Design review of a minibinder for a ribonuclease P protein

The starting design is an 88-residue minibinder with three helices and a short strand, modelled lying across the exposed sheet of the ribonuclease P protein component from Desulfarculaceae. All structures and binding effects here are model predictions, and none is an experimental finding.

Target: MTGRDLSLPKTVRLRTRPQYLAVQGDAKRRRSRHFTLLWRPNGLRQSRLGITVTRRVAGAVGRNRVKRLVREFFRHTRAELPSGFDLIVVAAPGAPALSLAQVRQELWELCRNLTPPAPGA

Starting design: DEEYKEIERDFALFALEFYEELEKNPDMSDEELIKLFKKLSEKYLGDPDFDEEFDPGDDIEDKLAMMGIFLSYGLQVLKEILEEEENQ

Here is the predicted structure of the unmutated complex.
Amino acid sequence: MTGRDLSLPKTVRLRTRPQYLAVQGDAKRRRSRHFTLLWRPNGLRQSRLGITVTRRVAGAVGRNRVKRLVREFFRHTRAELPSGFDLIVVAAPGAPALSLAQVRQELWELCRNLTPPAPGA
Amino acid sequence: DEEYKEIERDFALFALEFYEELEKNPDMSDEELIKLFKKLSEKYLGDPDFDEEFDPGDDIEDKLAMMGIFLSYGLQVLKEILEEEENQ
């Protein structure tokens, strides 16, 4: 204990704690046949991407294949997609067998119409 | 689809254990929280990866924001599981 009354405001500490970050912003979710997209606005000019493929979906080679395909979609498509979102792509079973064209089709549908939350929320 | 449910349960368990550890150690630094996230995500979620072109960079606040998305989803799923059990 420091014995000083010098502390960051509660709002600032809430912003930096994971439990408070989850409370401050609910991630939205949208699902296709082989992917779940999680997203929320990030207040930045650019979007950021995370990818997860659990061990239930594939072994290491299959998981890396799905990650490569998802990255390739975003690399080729980012100029056409809405910007300013944090995005997580979660793969479902069957995803390792998809072609790039199939991945593009599903991810495009998930990502093309992302909207910020309503102002009064 | 049962395989979606298993993946969603993994996210719920991930979030539950994360918050249990936070309750035990409420004064963890931001770096320690990132380490906990990586440990638990490997345990429950595989090896999450951030795209190199879209990487949030080295700013710890950006990494915490991305972690928050995983935790928010895990909490949403946990709530849904509990609601389903109440309806049985």
């Amino acid at each position: 204990m420091t014995g000083r009354d010098l502390s960051l405001p509660k709002t600032v500490r809430l912003r930096t704690r994971p439990q408070y970050l989850a409370v401050q912003g609910d991630a939205k979710r949208r699902r296709s046949r082989h992917f779940t997209l999680l997203w929320r606005p990030n207040g930045l000019r650019q979007s950021r991407l995370g990818i997860t493929v659990t061990r239930r979906v594939a072994g290491a080679v299959g998981r890396n294949r799905v990650k490569r395909l998802v990255r390739e979609f975003f690399r080729h498509t980012r100029a056409e997609l809405p910007s300013g979102f944090d995005l997580i792509v979660v793969a479902a079973p069957g995803a390792p067998a998809l072609s790039l064209a199939q991945v593009r089709q599903e991810l495009w549908e998930l990502c093309r119409n992302l909207t910020p939350p309503a102002p009064g929320a | 689809d049962e395989e979606y449910k298993e993946i969603e349960r993994d996210f719920a368990l991930f979030a539950l254990e994360f918050y249990e550890e936070l309750e035990k150690n409420p004064d963890m630094s931001d770096e320690e929280l990132i380490k906990l996230f990586k440990k638990l995500s490997e345990k429950y979620l595989g090896d999450p990866d951030f795209d190199e072109e879209f990487d949030p960079g080295d700013d710890i606040e950006d990494k915490l924001a991305m972690m928050g998305i995983f935790l928010s989803y895990g909490l949403q799923v946990l709530k849904e599981i509990l609601e389903e059990e109440e309806n049985q």

On the binder's first helix, Tyr4 sits between target Arg31 and Ala92. The binder's strand pairs with the target backbone at Leu49 and Ile51, and its third helix lays Met66, Ile69, Phe70 and Tyr73 across the sheet around target Leu38 and Ile88. Acidic binder residues meet the surrounding arginines. Residues not marked as the target's belong to the binder.

The first step is Phe70Gln+Leu71Lys, and the computed result is far weaker binding. Phe70 rests against target Thr52 and Ile88, while Leu71 has no lasting target contact. The variant cannot be placed reliably, so its contacts are unknown. Making these neighbours polar may remove a hydrophobic anchor, destabilize the third helix, or both.

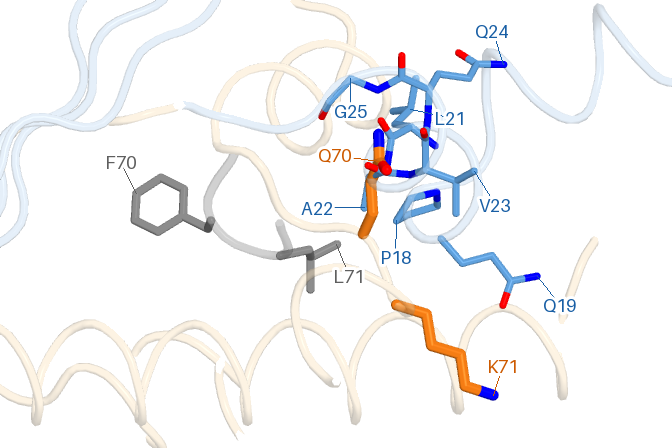
Phe70Gln+Leu71Lys is overlaid on the earlier pose near target Leu21 to Gly25, with old side chains gray, new ones orange and target residues blue. Each close-up shows one of several predicted models, with close polar atoms joined by dashes; only those that persist from model to model count as bonds in the text.

The Asp47Gly+Glu53Val change is predicted to be neutral for binding. Gly47 gives up a salt bridge to target Arg63 and a backbone hydrogen bond to target Lys67. Val53 still touches target Arg75 but cannot pair with target Arg78. These loop charges seem dispensable, although new contacts from Tyr19 and Leu45 may compensate.

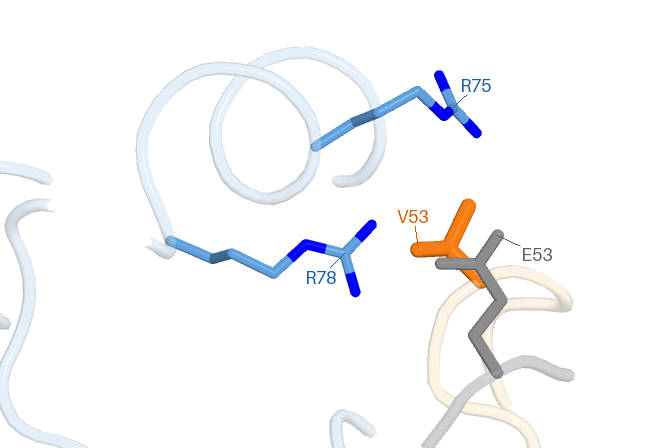
Glu53Val is shown with target Arg75 and Arg78.

For Asp47Asn+Phe50Met, the modelled strength of binding persists. Asn47 keeps the bond to target Lys67 but loses the Arg63 salt bridge, and Met50 leaves the spot that Phe50 occupies on target Gly50. Elsewhere, Asp30 gains a salt bridge to target Arg17. Neither lost contact looks essential.

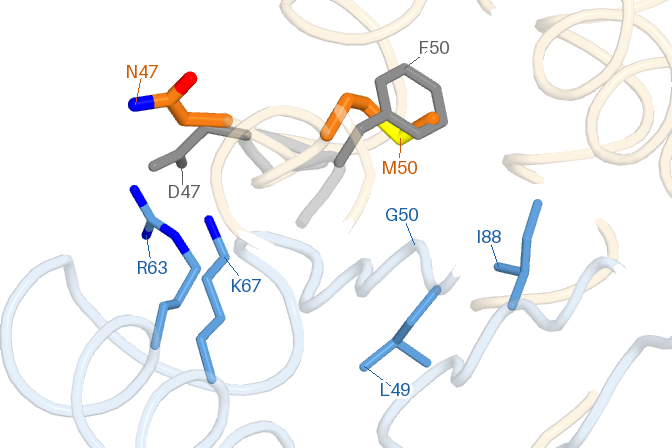
Asp47Asn+Phe50Met is shown with target Gly50, Arg63 and Lys67.

The Ile7Val+Asp10Glu variant is expected to bind about the same. Either residue at position 7 only grazes the target around Val90 and Pro93. The longer Glu10 loses the salt bridge that Asp10 makes with target Arg56, while Phe11 gains contact with target Thr52. This part of the first helix appears forgiving.

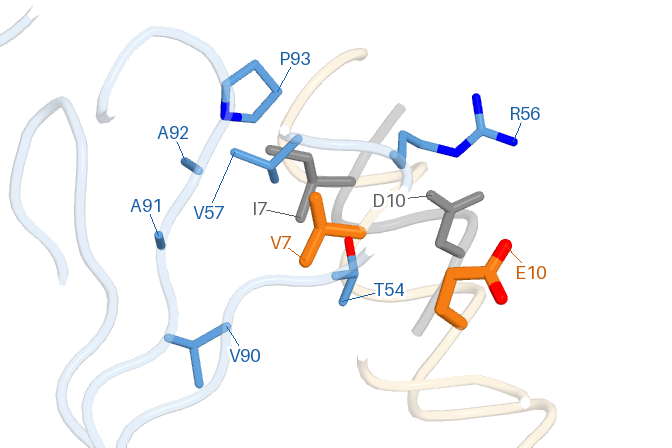
Ile7Val+Asp10Glu is shown with target Arg56, Val90 and Pro93.

Following Tyr4Leu+Tyr73Trp, the binder is predicted to bind less tightly. Leu4 keeps only target Arg31, losing Ala92 and the tyrosine's hydrogen bonds to the target backbone at Ser32, Arg33 and Phe35. Trp73 adds target Thr36 and Val90 to its contacts with Arg29 and Leu38, but the pose shifts and Asp51 loses its salt bridge to target Arg71. Leucine may fill its site poorly, or the bulkier Trp73 may displace the binder.

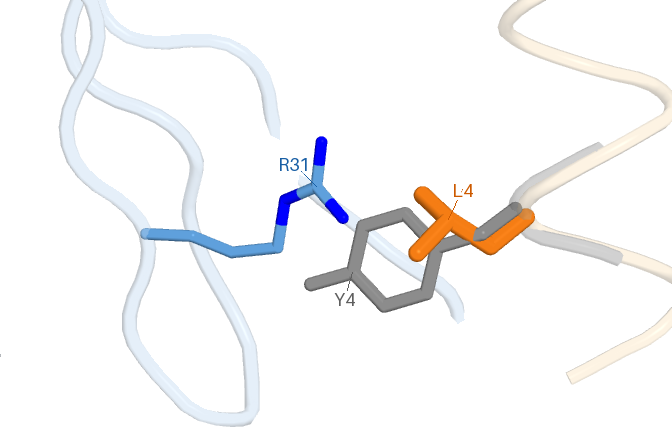
Tyr4Leu is shown with target Arg31, the old binder overlaid on the new pose.

Checked in silico, Tyr4His+Pro48Leu looks like a wash. His4 holds target Arg31 and Ala92, lies against Phe35, and still bonds to the target backbone at Ser32 and Arg33. In the loop, Leu48 settles on target Thr52, which proline only brushes. A flat, polar ring seems able to stand in for tyrosine.

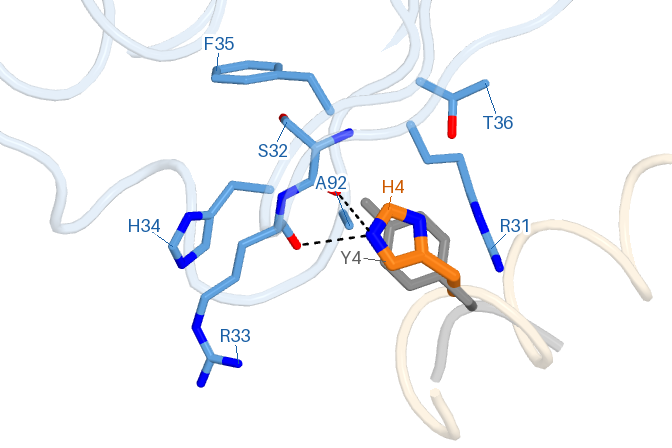
Tyr4His is shown with target Arg31, Ser32, Arg33, Phe35 and Ala92.

For Tyr4Trp+Asp51Glu, the computed result is tighter binding. Trp4 gives up the tyrosine's hydrogen bonds but spreads over target Arg31, Phe35, Thr36, Val90 and Ala92. Glu51 holds neither the aspartate's backbone pairing with target Leu49 nor its salt bridge to target Arg71. The pose shifts, bringing Leu45 into backbone pairing with target Arg55 and Met66 onto target Ile88. The larger ring's broader packing is a plausible cause, though the changes are not tested separately. Both carry forward in what is now the best design so far.

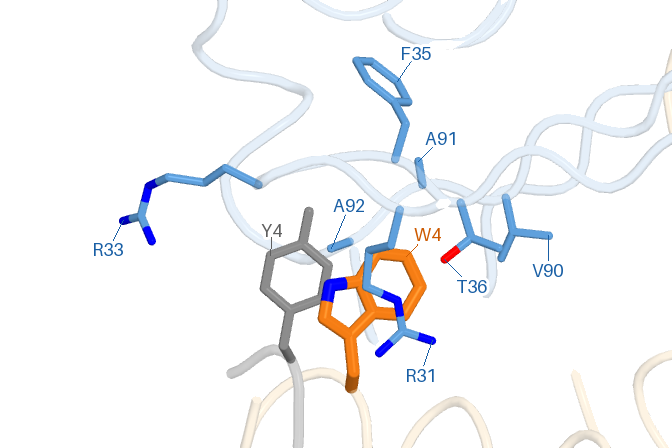
Tyr4Trp is shown with target Arg31, Phe35, Thr36, Val90 and Ala92.

The Glu42Gln+Lys43Trp change is neutral for predicted binding. Both second-helix positions hydrogen bond to target Arg55 through their backbones, before and after, which probably explains why such different side chains are tolerated.

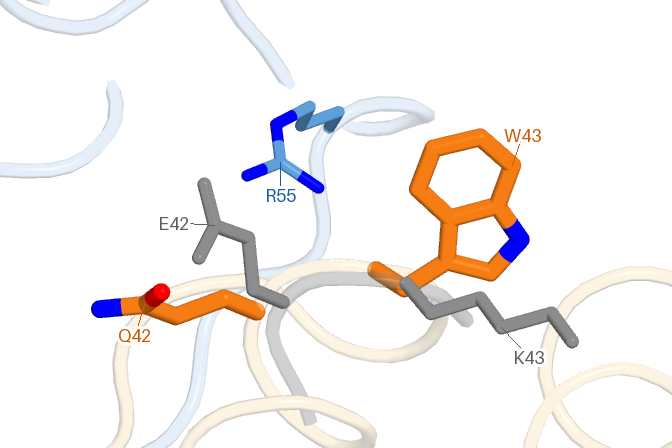
Glu42Gln+Lys43Trp is shown with target Arg55.

For Leu45Phe+Gly46Ser, the modelled strength of binding shrinks. Phe45 keeps target Thr54 and reaches Thr52, but loses the backbone pairing with target Arg55. Ser46, like glycine, only skims target Arg55 and Arg63. The ring may be too bulky for this turn out of the second helix, or the turn may need glycine's flexibility. Renewed strand pairing at Asp49 and Glu51 does not make up the difference.

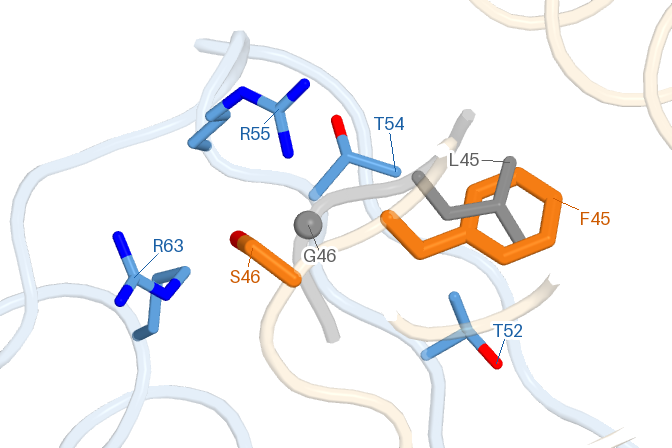
Leu45Phe+Gly46Ser is shown with target Thr52, Thr54, Arg55 and Arg63.

With Phe11Tyr+Leu45Ile, the design is expected to bind about as well. Tyr11 stays on target Val90 and adds a hydrogen bond to target Thr52. Ile45 preserves the pairing with target Arg55 and adds a backbone bond to Thr54. An aliphatic residue seems to fit here, but the extra hydrogen bonds bring no clear gain, perhaps because they only replace bonds to water.

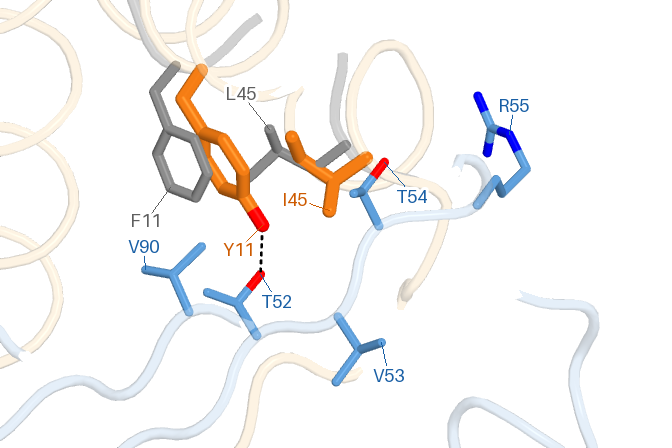
Phe11Tyr+Leu45Ile is shown with target Thr52, Thr54, Arg55 and Val90.

Following Met66Glu+Glu85Gln, the binder is predicted to hold the target less tightly. Met66 lies against target Leu49, Asp86 and Ile88, whereas Glu66 only grazes Ile88, and Leu45 also loses its pairing with target Arg55. Position 85 stays clear of the target. The likelier cause is therefore the carboxylate, placed on a largely hydrophobic patch beside an aspartate.

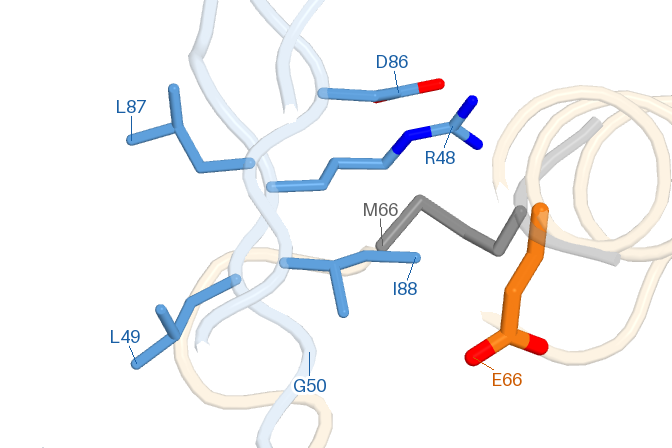
Met66Glu is shown with target Leu49, Asp86 and Ile88.

In silico, Leu22Phe+Glu53Ile comes out even. Phe22 on the first helix reaches target Thr11 and Tyr20, and Ile53 rests on target Leu49 and Phe74. The old side chains touch the target only lightly, so the contacts do not explain why the added packing brings no gain.

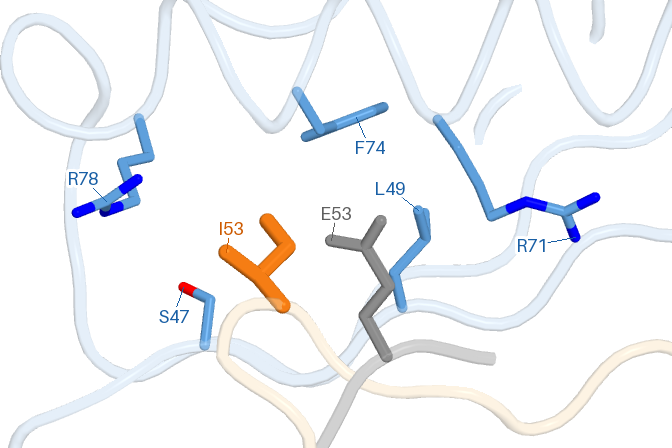
Glu53Ile is shown with target Leu49, Arg71 and Phe74.

For Leu16Lys+Asp47Asn, computed binding is essentially unaltered. Position 16 makes no lasting target contact either way. In this pose Asp47 bonds to the backbone of target Val53 and pairs with target Lys67; Asn47 loses both, while Phe54 gains packing around target Leu49 and Phe74. Again the charge at position 47 looks optional.

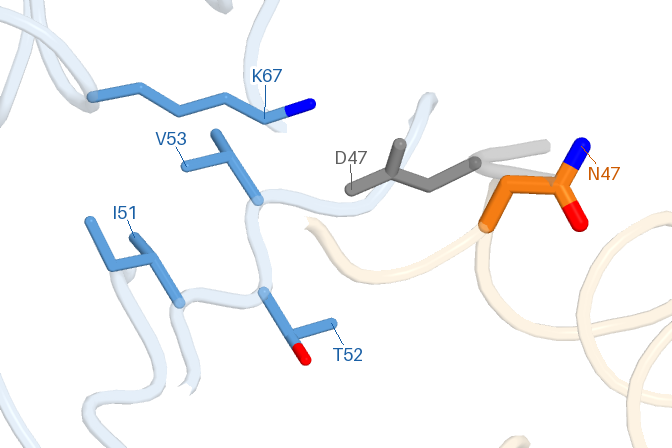
Asp47Asn is shown with target Val53 and Lys67.

The Glu53Val+Asp62Ala change helps predicted binding. Val53 settles on target Leu49, which the glutamate only brushes. Ala62, on the third helix, stays against target Arg48 without the salt bridge. Nearby, Asp49 regains its backbone pairing with target Ile51 and its salt bridge to target Arg71. Shedding these charges may let the strand seat better. Valine and isoleucine at position 53 were neutral in earlier combinations, so Val53 cannot take the credit alone. Both changes join the best design so far.

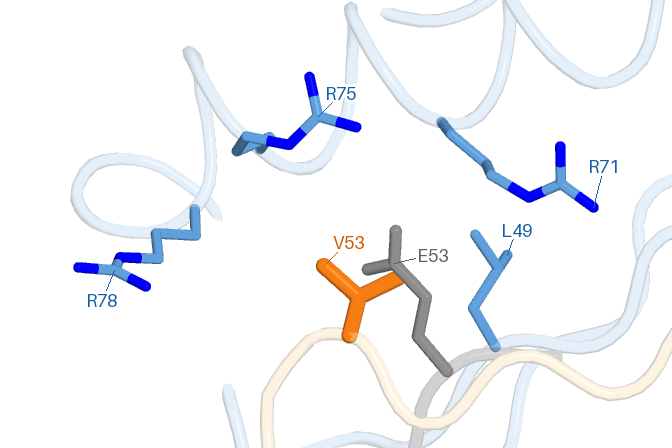
Glu53Val is shown with target Leu49, Arg71, Arg75 and Arg78.

For Asp47Gly+Glu52Asp, the modelled strength of binding holds. These loop positions lose only glancing contacts, with target Lys67 and Leu49 respectively. Asp49 drops its salt bridge to target Arg71 while Glu61 gains one to target Arg48, possibly an even trade.

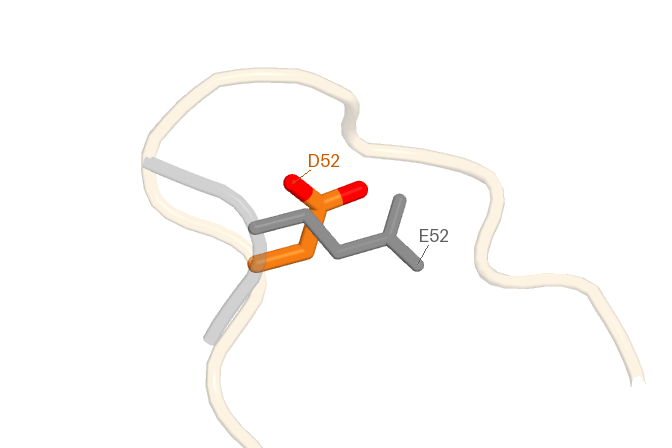
Glu52Asp is shown with no target residue close enough to draw.

The Glu6Ala+Glu52Asp variant is expected to bind much as before. Ala6 still touches target Arg56 but forfeits the salt bridge, and Asp52 only skims target Ser47 to Leu49. Asp10 also pairs with target Arg56, which may make Glu6 redundant.

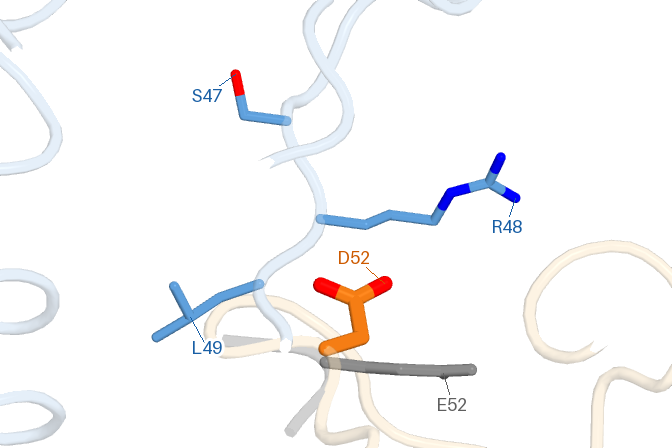
Glu52Asp is shown with target Ser47, Arg48 and Leu49.

Following Glu17Leu+Glu52Leu, the binder is predicted to bind about as tightly as the best design so far. Position 17 stays off the target, and Leu52 grazes target Leu49 just as glutamate does. Asp47 gains hydrogen bonds to target Thr52 and Val53, while Asp49 loses its strand pairing. Neither leucine appears to find a surface to bury.

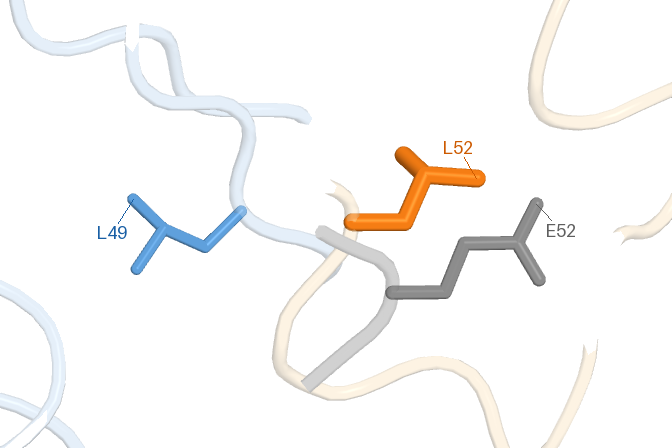
Glu52Leu is shown with target Leu49.

The best design overall is the start plus Tyr4Trp+Asp51Glu+Glu53Val+Asp62Ala. It is predicted to bind better than the start, with a confidently modelled interface in which Glu51 now forms a salt bridge to target Arg71.

Final design: DEEWKEIERDFALFALEFYEELEKNPDMSDEELIKLFKKLSEKYLGDPDFEEVFDPGDDIEAKLAMMGIFLSYGLQVLKEILEEEENQ

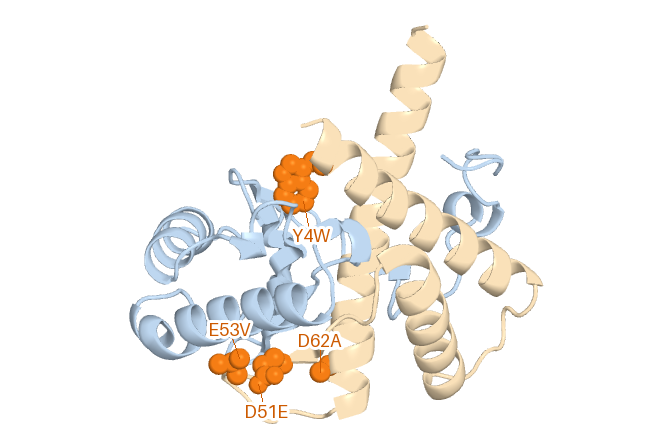
The final complex is shown with the target pale blue, the binder pale orange and the side chains that differ from the start as orange spheres.

The predictions favor a binder that covers this target's sheet with hydrophobic side chains. Position 4 suits an aromatic ring between target Arg31 and Ala92, with tryptophan in the best design. Met66 and Phe70 are worth keeping over target Ile88, flanked by Ile69 and Tyr73 on target Leu38. Leucine or isoleucine at position 45, followed by Gly46, supports backbone pairing with target Arg55. Around the strand, the favored arrangement has Asp49 and Glu51 facing target Arg71, with uncharged Val53 and Ala62 nearby.

Despite the target's many arginines, the salt bridges from positions 6, 10, 47, 53 and 62 can each be lost without a net predicted cost in the combinations tried. The models argue against polar replacements at positions 70 and 71 together, an acid at 66, Phe45 with Ser46, and Leu4 with Trp73. Every step pairs two changes, so the role of any single residue remains an inference.